The target is an outer membrane protein from Neisseriaceae.

Target sequence: MTHRLSQVLTSVLLLSGSLNAMAENMKFGYVNAARVYSESQTAQQIEQNLQKEFANQQQKINALQQENNQIREKLVSGSLKANDKQKLETKLVQNRMAVAKFLEDYNLRRNEEFAALQQNANAIVRRLAEQEHFDLIVQEAVFVRAQYDITERVIKLLDGR

Starting minibinder: SEPERILRVVESAVSNPPEPGFNPNIIKIMIKMLEDPEFIESLSDEQKELAKRLKSALKDQLKKTGNGKDLSQLIDDVYFAFRRAA

The two are predicted to dock like this:
Amino acid sequence: MTHRLSQVLTSVLLLSGSLNAMAENMKFGYVNAARVYSESQTAQQIEQNLQKEFANQQQKINALQQENNQIREKLVSGSLKANDKQKLETKLVQNRMAVAKFLEDYNLRRNEEFAALQQNANAIVRRLAEQEHFDLIVQEAVFVRAQYDITERVIKLLDGR
Amino acid sequence: SEPERILRVVESAVSNPPEPGFNPNIIKIMIKMLEDPEFIESLSDEQKELAKRLKSALKDQLKKTGNGKDLSQLIDDVYFAFRRAA
């Protein structure tokens, strides 16, 4: 009985002391991930490189989507023989599947590139925390005062500045 | 299925964390797919509602990426105002 009460009182005192020490010496940081991705030169270069990587495929996909618009116009006219209608309907499906594959391939490549960017940004944040003795750096907050915002510093370091 | 694959790809693009200006040409390709009547007809009622929400979000995203239509119109308005004042 008395040992249990003593353990509870000891735990409360230790926890209270730790909270006071952390509050007194706590160094706090905030990183706005949206700004890292929207304002970094590295992120802009990723988007430009992806645009170049997929430029020819994108032009082909635009042409396939336009071809399907033309096919629909022919099908609405209602003058086609059954064999010709079936061929056009098959082409519609093939073109739609090609668009879907393009979107999957683009999305995969983009996710790979931005996952690598996120890892690099996280490594920078960890290095800052170690070097400048941050106790906590958060990415999501309902409210943060501007003095805790290190977003621009992270962006500059990500861009090699 | 193909319809579910397409919706998942579009949902991922819309729901991902804030990103730099997503290529507006890719957004336009997605919107055209979600406006494809044969694709929409293949969807369940629940998937049709998801497609409507995704299309609206893509159109909003296109405006946020500074699509050339809105910016081009603003530039034209400023240019014509200058010409009329001169």

All the structures and binding effects here are computed predictions, not measurements.

The first trial is E2->R, in binder helix 1, where the glutamate only grazes target M97 and A100. The binder is predicted to be much looser than the starting design, which remains the current lead. The variant cannot be placed reliably on the target. Reversing the charge may matter with target R96 nearby, but such faint contacts don't explain the result.

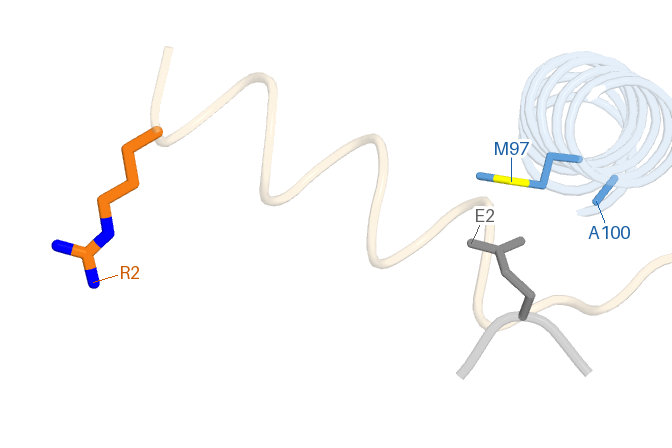
E2->R overlaid on the earlier pose near target M97 and A100, with the old side chain gray, the new one orange and target residues blue. Dashes in these pictures mark polar contacts in a single prediction; a bond that most other predictions lack is treated as absent in the text.

Trial 2 is V9->H, replacing a helix 1 valine that rests against target L103, E104 and N107. Applied to the current lead, it is predicted to strongly disfavor binding. The histidine finds no lasting contact, and binder R5 loses its salt bridge to target E104, although binder D36 gains one to R96. A polar ring probably fits poorly where a compact aliphatic group sat.

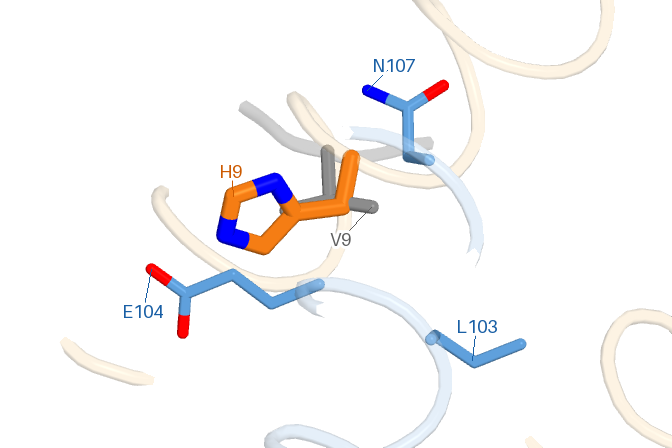
V9->H beside target L103, E104 and N107.

Trial 3 is I29->V + D36->Y. Binder I29, in helix 2, contacts target I61 and L103 and hydrogen-bonds to Q65 through its backbone, while loop residue D36 pairs with target R72. Following these substitutions, the modelled complex shows badly impaired binding. No dependable binding arrangement emerges. Trimming a hydrophobic side chain or removing a salt bridge could each be responsible.

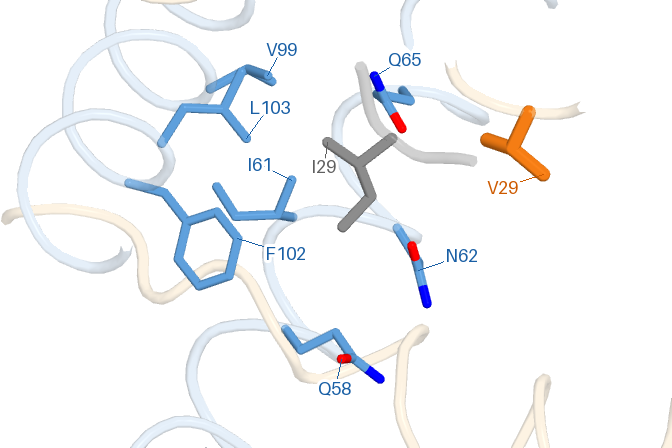
I29->V overlaid on the earlier pose, among target residues including I61, Q65 and L103.

Trial 4 tries V9->I, on the valine that meets target L103, E104 and N107. This gives a predicted affinity gain and becomes the current lead. I9 keeps E104 and N107 but no longer contacts L103, which binder I6 picks up, while binder E2 and M33 settle against target A100. The extra carbon may seat the helices better while preserving valine's branched, nonpolar character.

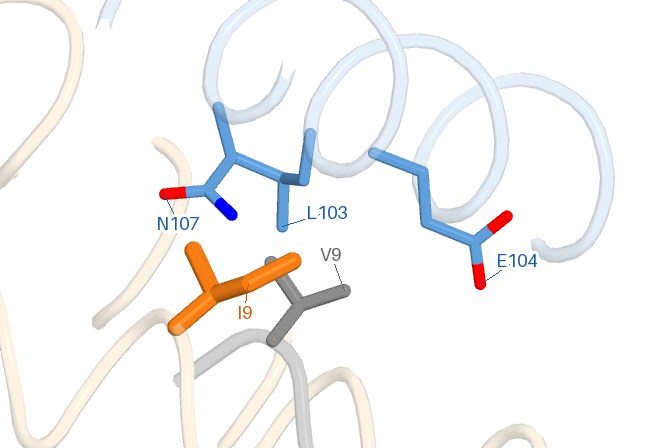
V9->I with target L103, E104 and N107.

Trial 5 is S12->N, at a helix 1 serine with no persistent hold on the target. Against the current lead, the variant loses heavily on predicted affinity. The asparagine makes no stable contact either. Binder I9 trades target N107 for A100, and the new contacts of binder E2 and I6 disappear, which suggests an indirect effect on how helix 1 sits.

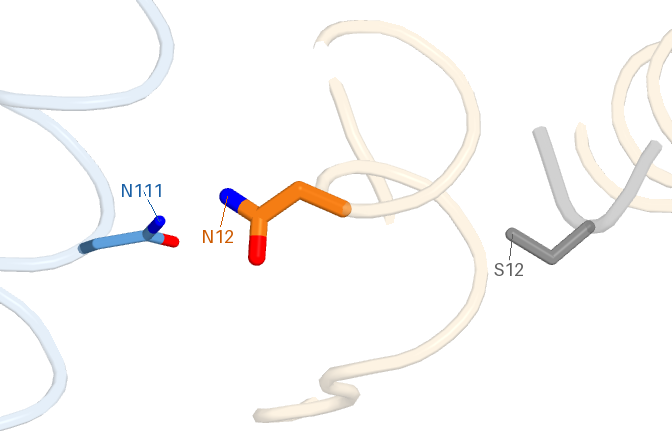
S12->N near target N111, with the old binder overlaid on the new pose.

Trial 6 is I6->L + N23->D. Binder I6 lies against target A100 and L103, and loop residue N23 brushes E47, Q51, Q58 and Y106. The binder is predicted to be looser than the current lead. L6 keeps only A100, D23 stays peripheral, and binder M33 comes away from target R96, V99 and A100. Leucine's different branching or a new negative charge near target E47 could be the cause.

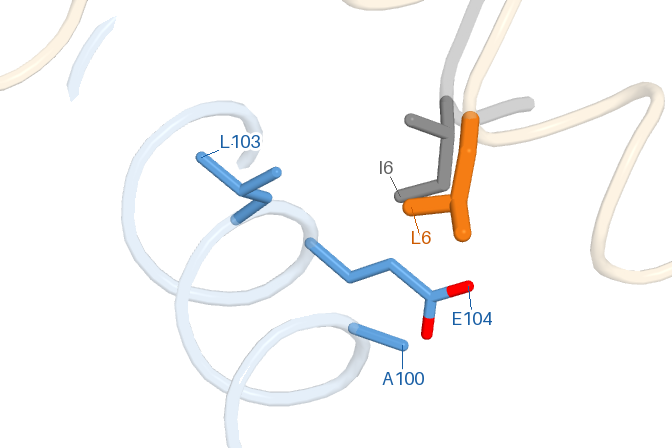
I6->L beside target A100, L103 and E104.

Trial 7 is R84->K, in binder helix 5, where the arginine makes no regular contact with the target. Applied to the current lead, it is predicted to favor binding, and it is carried forward. The lysine keeps the positive charge and is just as uninvolved, so the contacts offer no explanation.

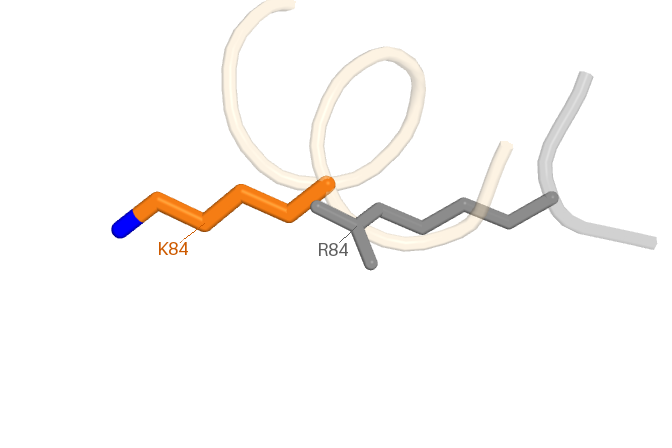
R84->K with the old binder overlaid on the new pose and no target residue close enough to draw.

Trial 8 is R5->M + I26->G. Binder R5 forms the salt bridge to target E104, and I26, in helix 2, leans on target F102 and Y106. With both substitutions, predicted binding is severely impaired. The binder's position becomes uncertain. Methionine cannot make the ion pair, and glycine both removes the hydrophobic side chain and tends to destabilize helices, so either may contribute.

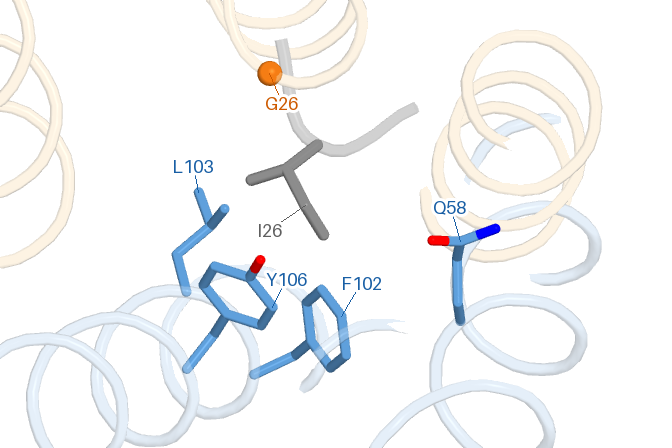
I26->G overlaid on the earlier pose, with target Q58, F102, L103 and Y106.

Trial 9 is E2->S + I29->V. In the current lead, binder E2 touches target A100, and I29 sits among I61, F102 and L103 with its backbone bonded to Q65. The result is a large predicted affinity loss. The binder moves, and neither new residue holds the target. Binder E19 also loses target R110 and F114, and N25 loses Q58. Valine may be too short here, though both trials containing it change something else too.

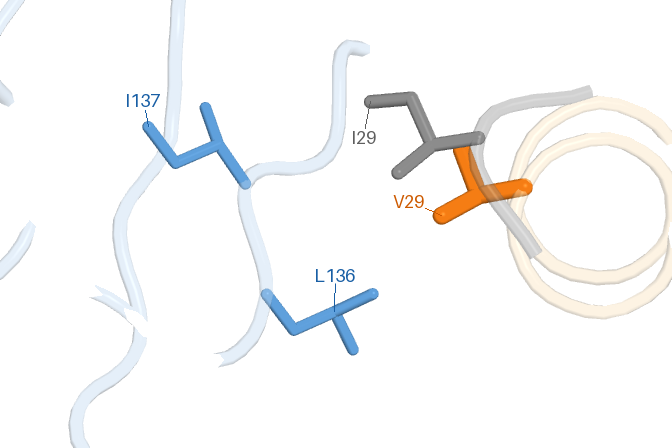
I29->V near target L136 and I137, with the old binder overlaid on the new pose.

Trial 10 is F22->M, in the binder loop between helices 1 and 2, where the ring lies against target Y106 and R110. Against the current lead, the variant is predicted to lose by a wide margin. Methionine retains only Y106, while binder P18 lets go of target Y37 and E19 of R110 and F114. A flat, rigid ring suits both tyrosine and arginine, and probably steadies the loop in a way a flexible chain cannot.

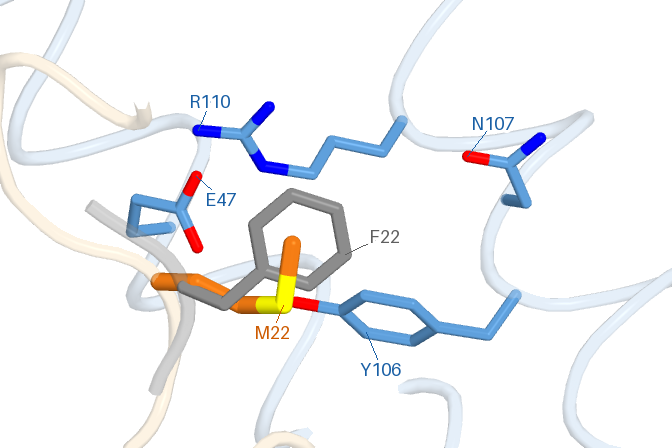
F22->M with target E47, Y106, N107 and R110.

Trial 11 is R5->K + R83->W, changing the binder's partner for target E104 and a helix 5 arginine with no consistent target contact. The binder is expected to be far looser than the current lead. It has no well-defined placement. Lysine keeps the charge but lacks arginine's forked hydrogen bonding, and tryptophan adds hydrophobic bulk away from the interface. Their effects can't be separated.

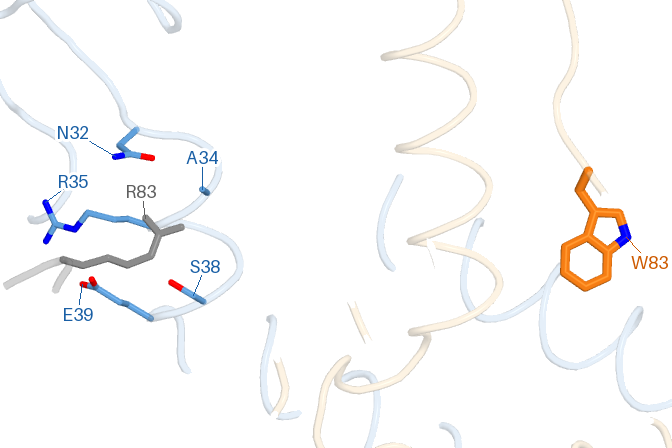
R83->W overlaid on the earlier pose, near target residues including A34, R35 and S38.

Trial 12 is E19->W + F80->Q. Binder loop residue E19 touches target Y37 and F114 and forms a salt bridge with R110, while F80, in helix 5, does not engage the target. Together they are predicted to favor binding, and both enter the current lead. W19 gives up the salt bridge but spreads across target Y37, N111, F114 and A115 and hydrogen-bonds to Q118. Binder P18 reaches target A33, and the G21 backbone bonds to R110. An indole plausibly suits this partly aromatic patch, but Q80, though still out of contact, may share the credit.

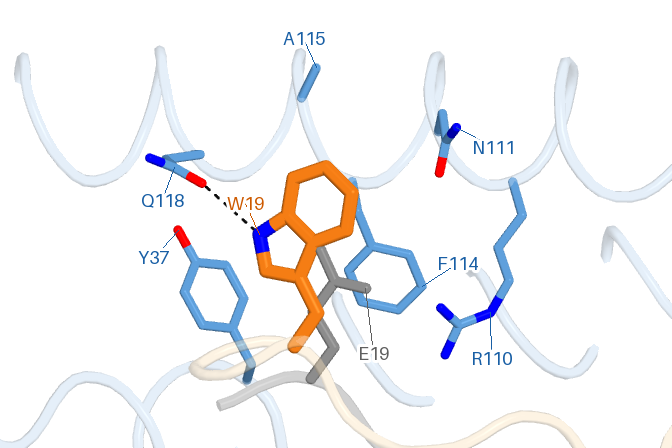
E19->W among target Y37, R110, N111, F114, A115 and Q118.

Trial 13 is D36->Q, on the binder aspartate that now forms salt bridges with both target R72 and R96. Following it, the complex shows sharply impaired binding in the prediction. Glutamine merely rests against R72. Binder E2 pairs with R96 instead, while I6 loses target A100 and I9 loses N107. A neutral amide is probably a poor replacement for a negative charge between arginines.

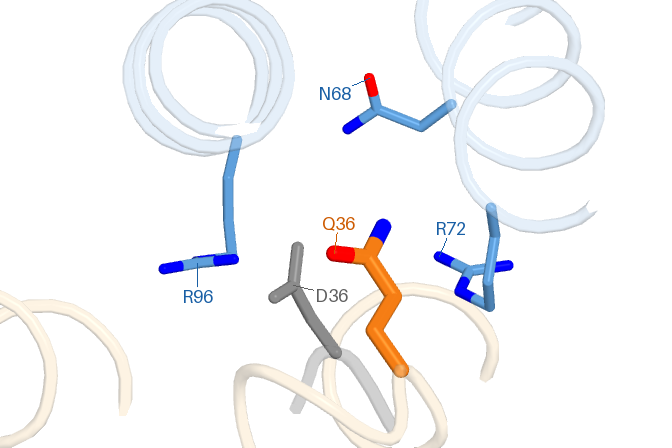
D36->Q with target N68, R72 and R96.

Trial 14 is I9->H + M33->T. Binder I9 contacts target E104 and N107, and M33, in helix 2, covers R96, V99 and A100. Predicted affinity falls steeply. The binder repositions, with H9 touching only E104, T33 hydrogen-bonding to target Q65, and W19 losing Y37 and N111. Histidine at position 9 already fared badly alone, so the cost of a short, polar residue at 33 is unclear.

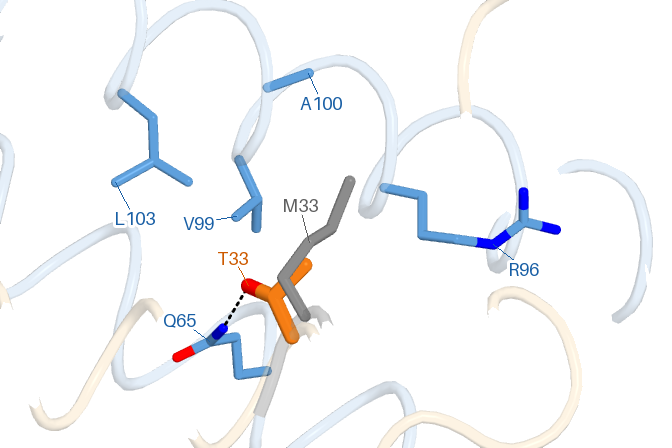
M33->T with target Q65, R96, V99, A100 and L103.

Trial 15 is I26->A, on the binder isoleucine that meets target F102 and Y106. Against the current lead, it loses badly on computed affinity. As in the glycine-containing variant, the binder finds no convincing placement. Because alanine is comfortable in helices, the likely problem is the missing hydrophobic bulk against those aromatic rings.

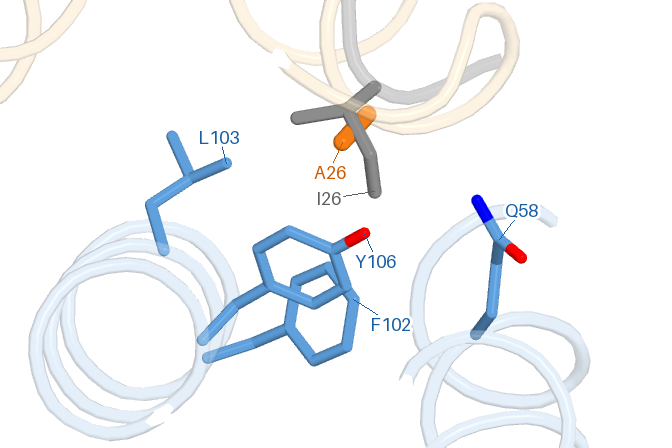
I26->A overlaid on the earlier pose, beside target Q58, F102, L103 and Y106.

Trial 16 is P20->N + G21->N. Both binder loop residues hydrogen-bond to target R110 through the backbone, and the proline also contacts Y37 and F114. The binder is predicted to be looser than the current lead. The asparagines only skim the target, and binder W19 loses N111, A115 and Q118. Proline's rigidity, glycine's backbone freedom, or both probably shape the turn that presents the tryptophan.

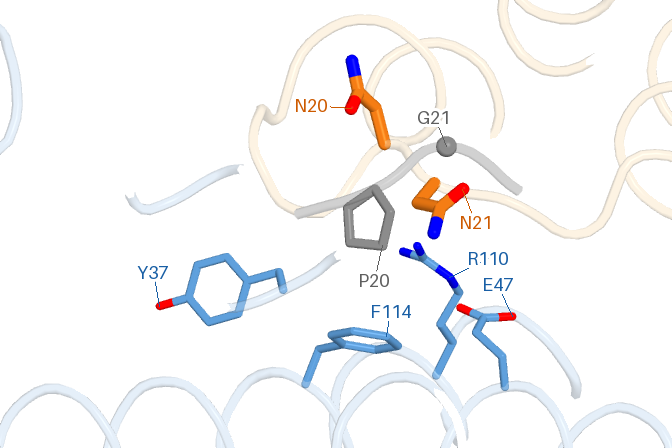
P20->N + G21->N with target Y37, E47, R110 and F114.

Trial 17 is I29->L, where the binder isoleucine contacts target I61, F102 and L103 and its backbone bonds to Q65. Applied to the current lead, it is predicted to disfavor binding markedly. Leucine keeps those hydrophobic partners and also presses on V99 and Q65, but the hydrogen bond is gone. Farther off, binder I9 loses target N107, P18 loses A33 and W19 loses N111. The size is unchanged, so the branching seems to matter, perhaps by setting how helix 2 lies.

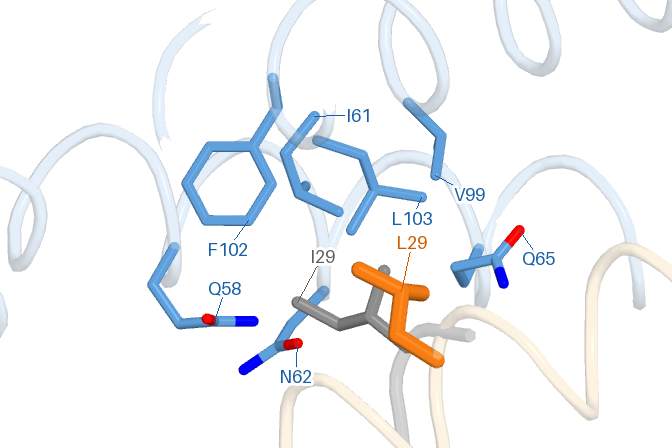
I29->L among target residues including I61, Q65, V99, F102 and L103.

Trial 18 is I6->M, on the binder isoleucine that sits against target A100 and L103. Following it, modelled binding is greatly impaired. Methionine keeps both partners and adds E104, but binder P18 loses target A33, G21 its bond to R110, and M33 its contact with R96. As may be true of leucine here, a side chain without isoleucine's shape could nudge the binder out of register.

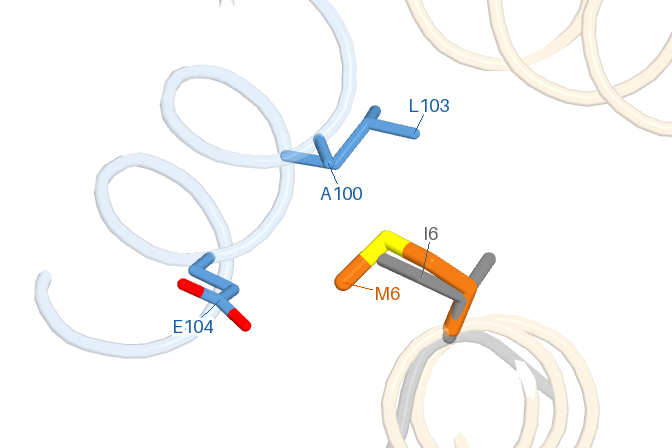
I6->M with target A100, L103 and E104.

The best design overall is the one from trial 12, carrying V9->I + E19->W + F80->Q + R84->K. It is predicted to bind far better than the start, with a confidently modelled interface.

Its sequence is: SEPERILRIVESAVSNPPWPGFNPNIIKIMIKMLEDPEFIESLSDEQKELAKRLKSALKDQLKKTGNGKDLSQLIDDVYQAFRKAA

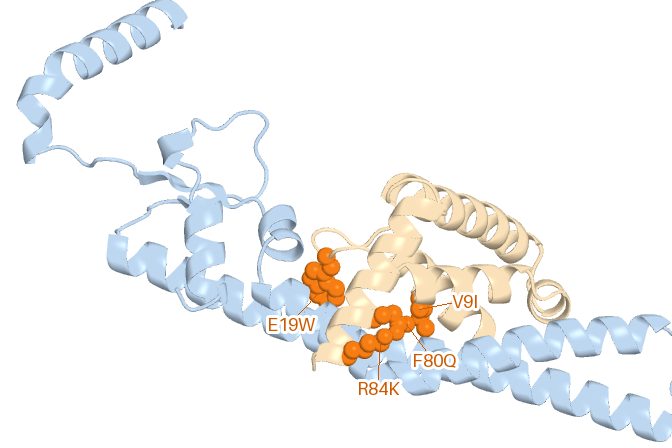
The whole final complex, with the target pale blue, the binder pale orange and the side chains that differ from the start as orange spheres.

For this target, the predictions favor closely fitted hydrophobic side chains along the helical face from V99 to N107. That means isoleucine at binder 26 against target F102 and Y106, at 29 against I61, F102 and L103, at 6 against A100 and L103, and at 9 against E104 and N107. Binder M30 and M33 complete this surface, though neither is tested alone.

In the binder loop, they favor phenylalanine at 22 against target Y106 and R110, and the P20 and G21 turn with its backbone bonds to R110. The best design also puts tryptophan at 19 against target Y37 and F114, although its benefit is seen only alongside Q80. At the edge, binder D36 and E38 supply negative charge for target R72 and R96, with the clearest support for D36. Binder R5 pairs with target E104, but is never changed alone.

The predictions argue against shrinking binder I26, putting histidine at 9, neutralizing D36, removing the ring at 22, or introducing arginine at 2 or asparagine at 12. They also caution against treating hydrophobic residues as interchangeable: leucine at 29 and methionine at 6 each touch more of the target locally, yet cost contacts elsewhere and much of the predicted affinity.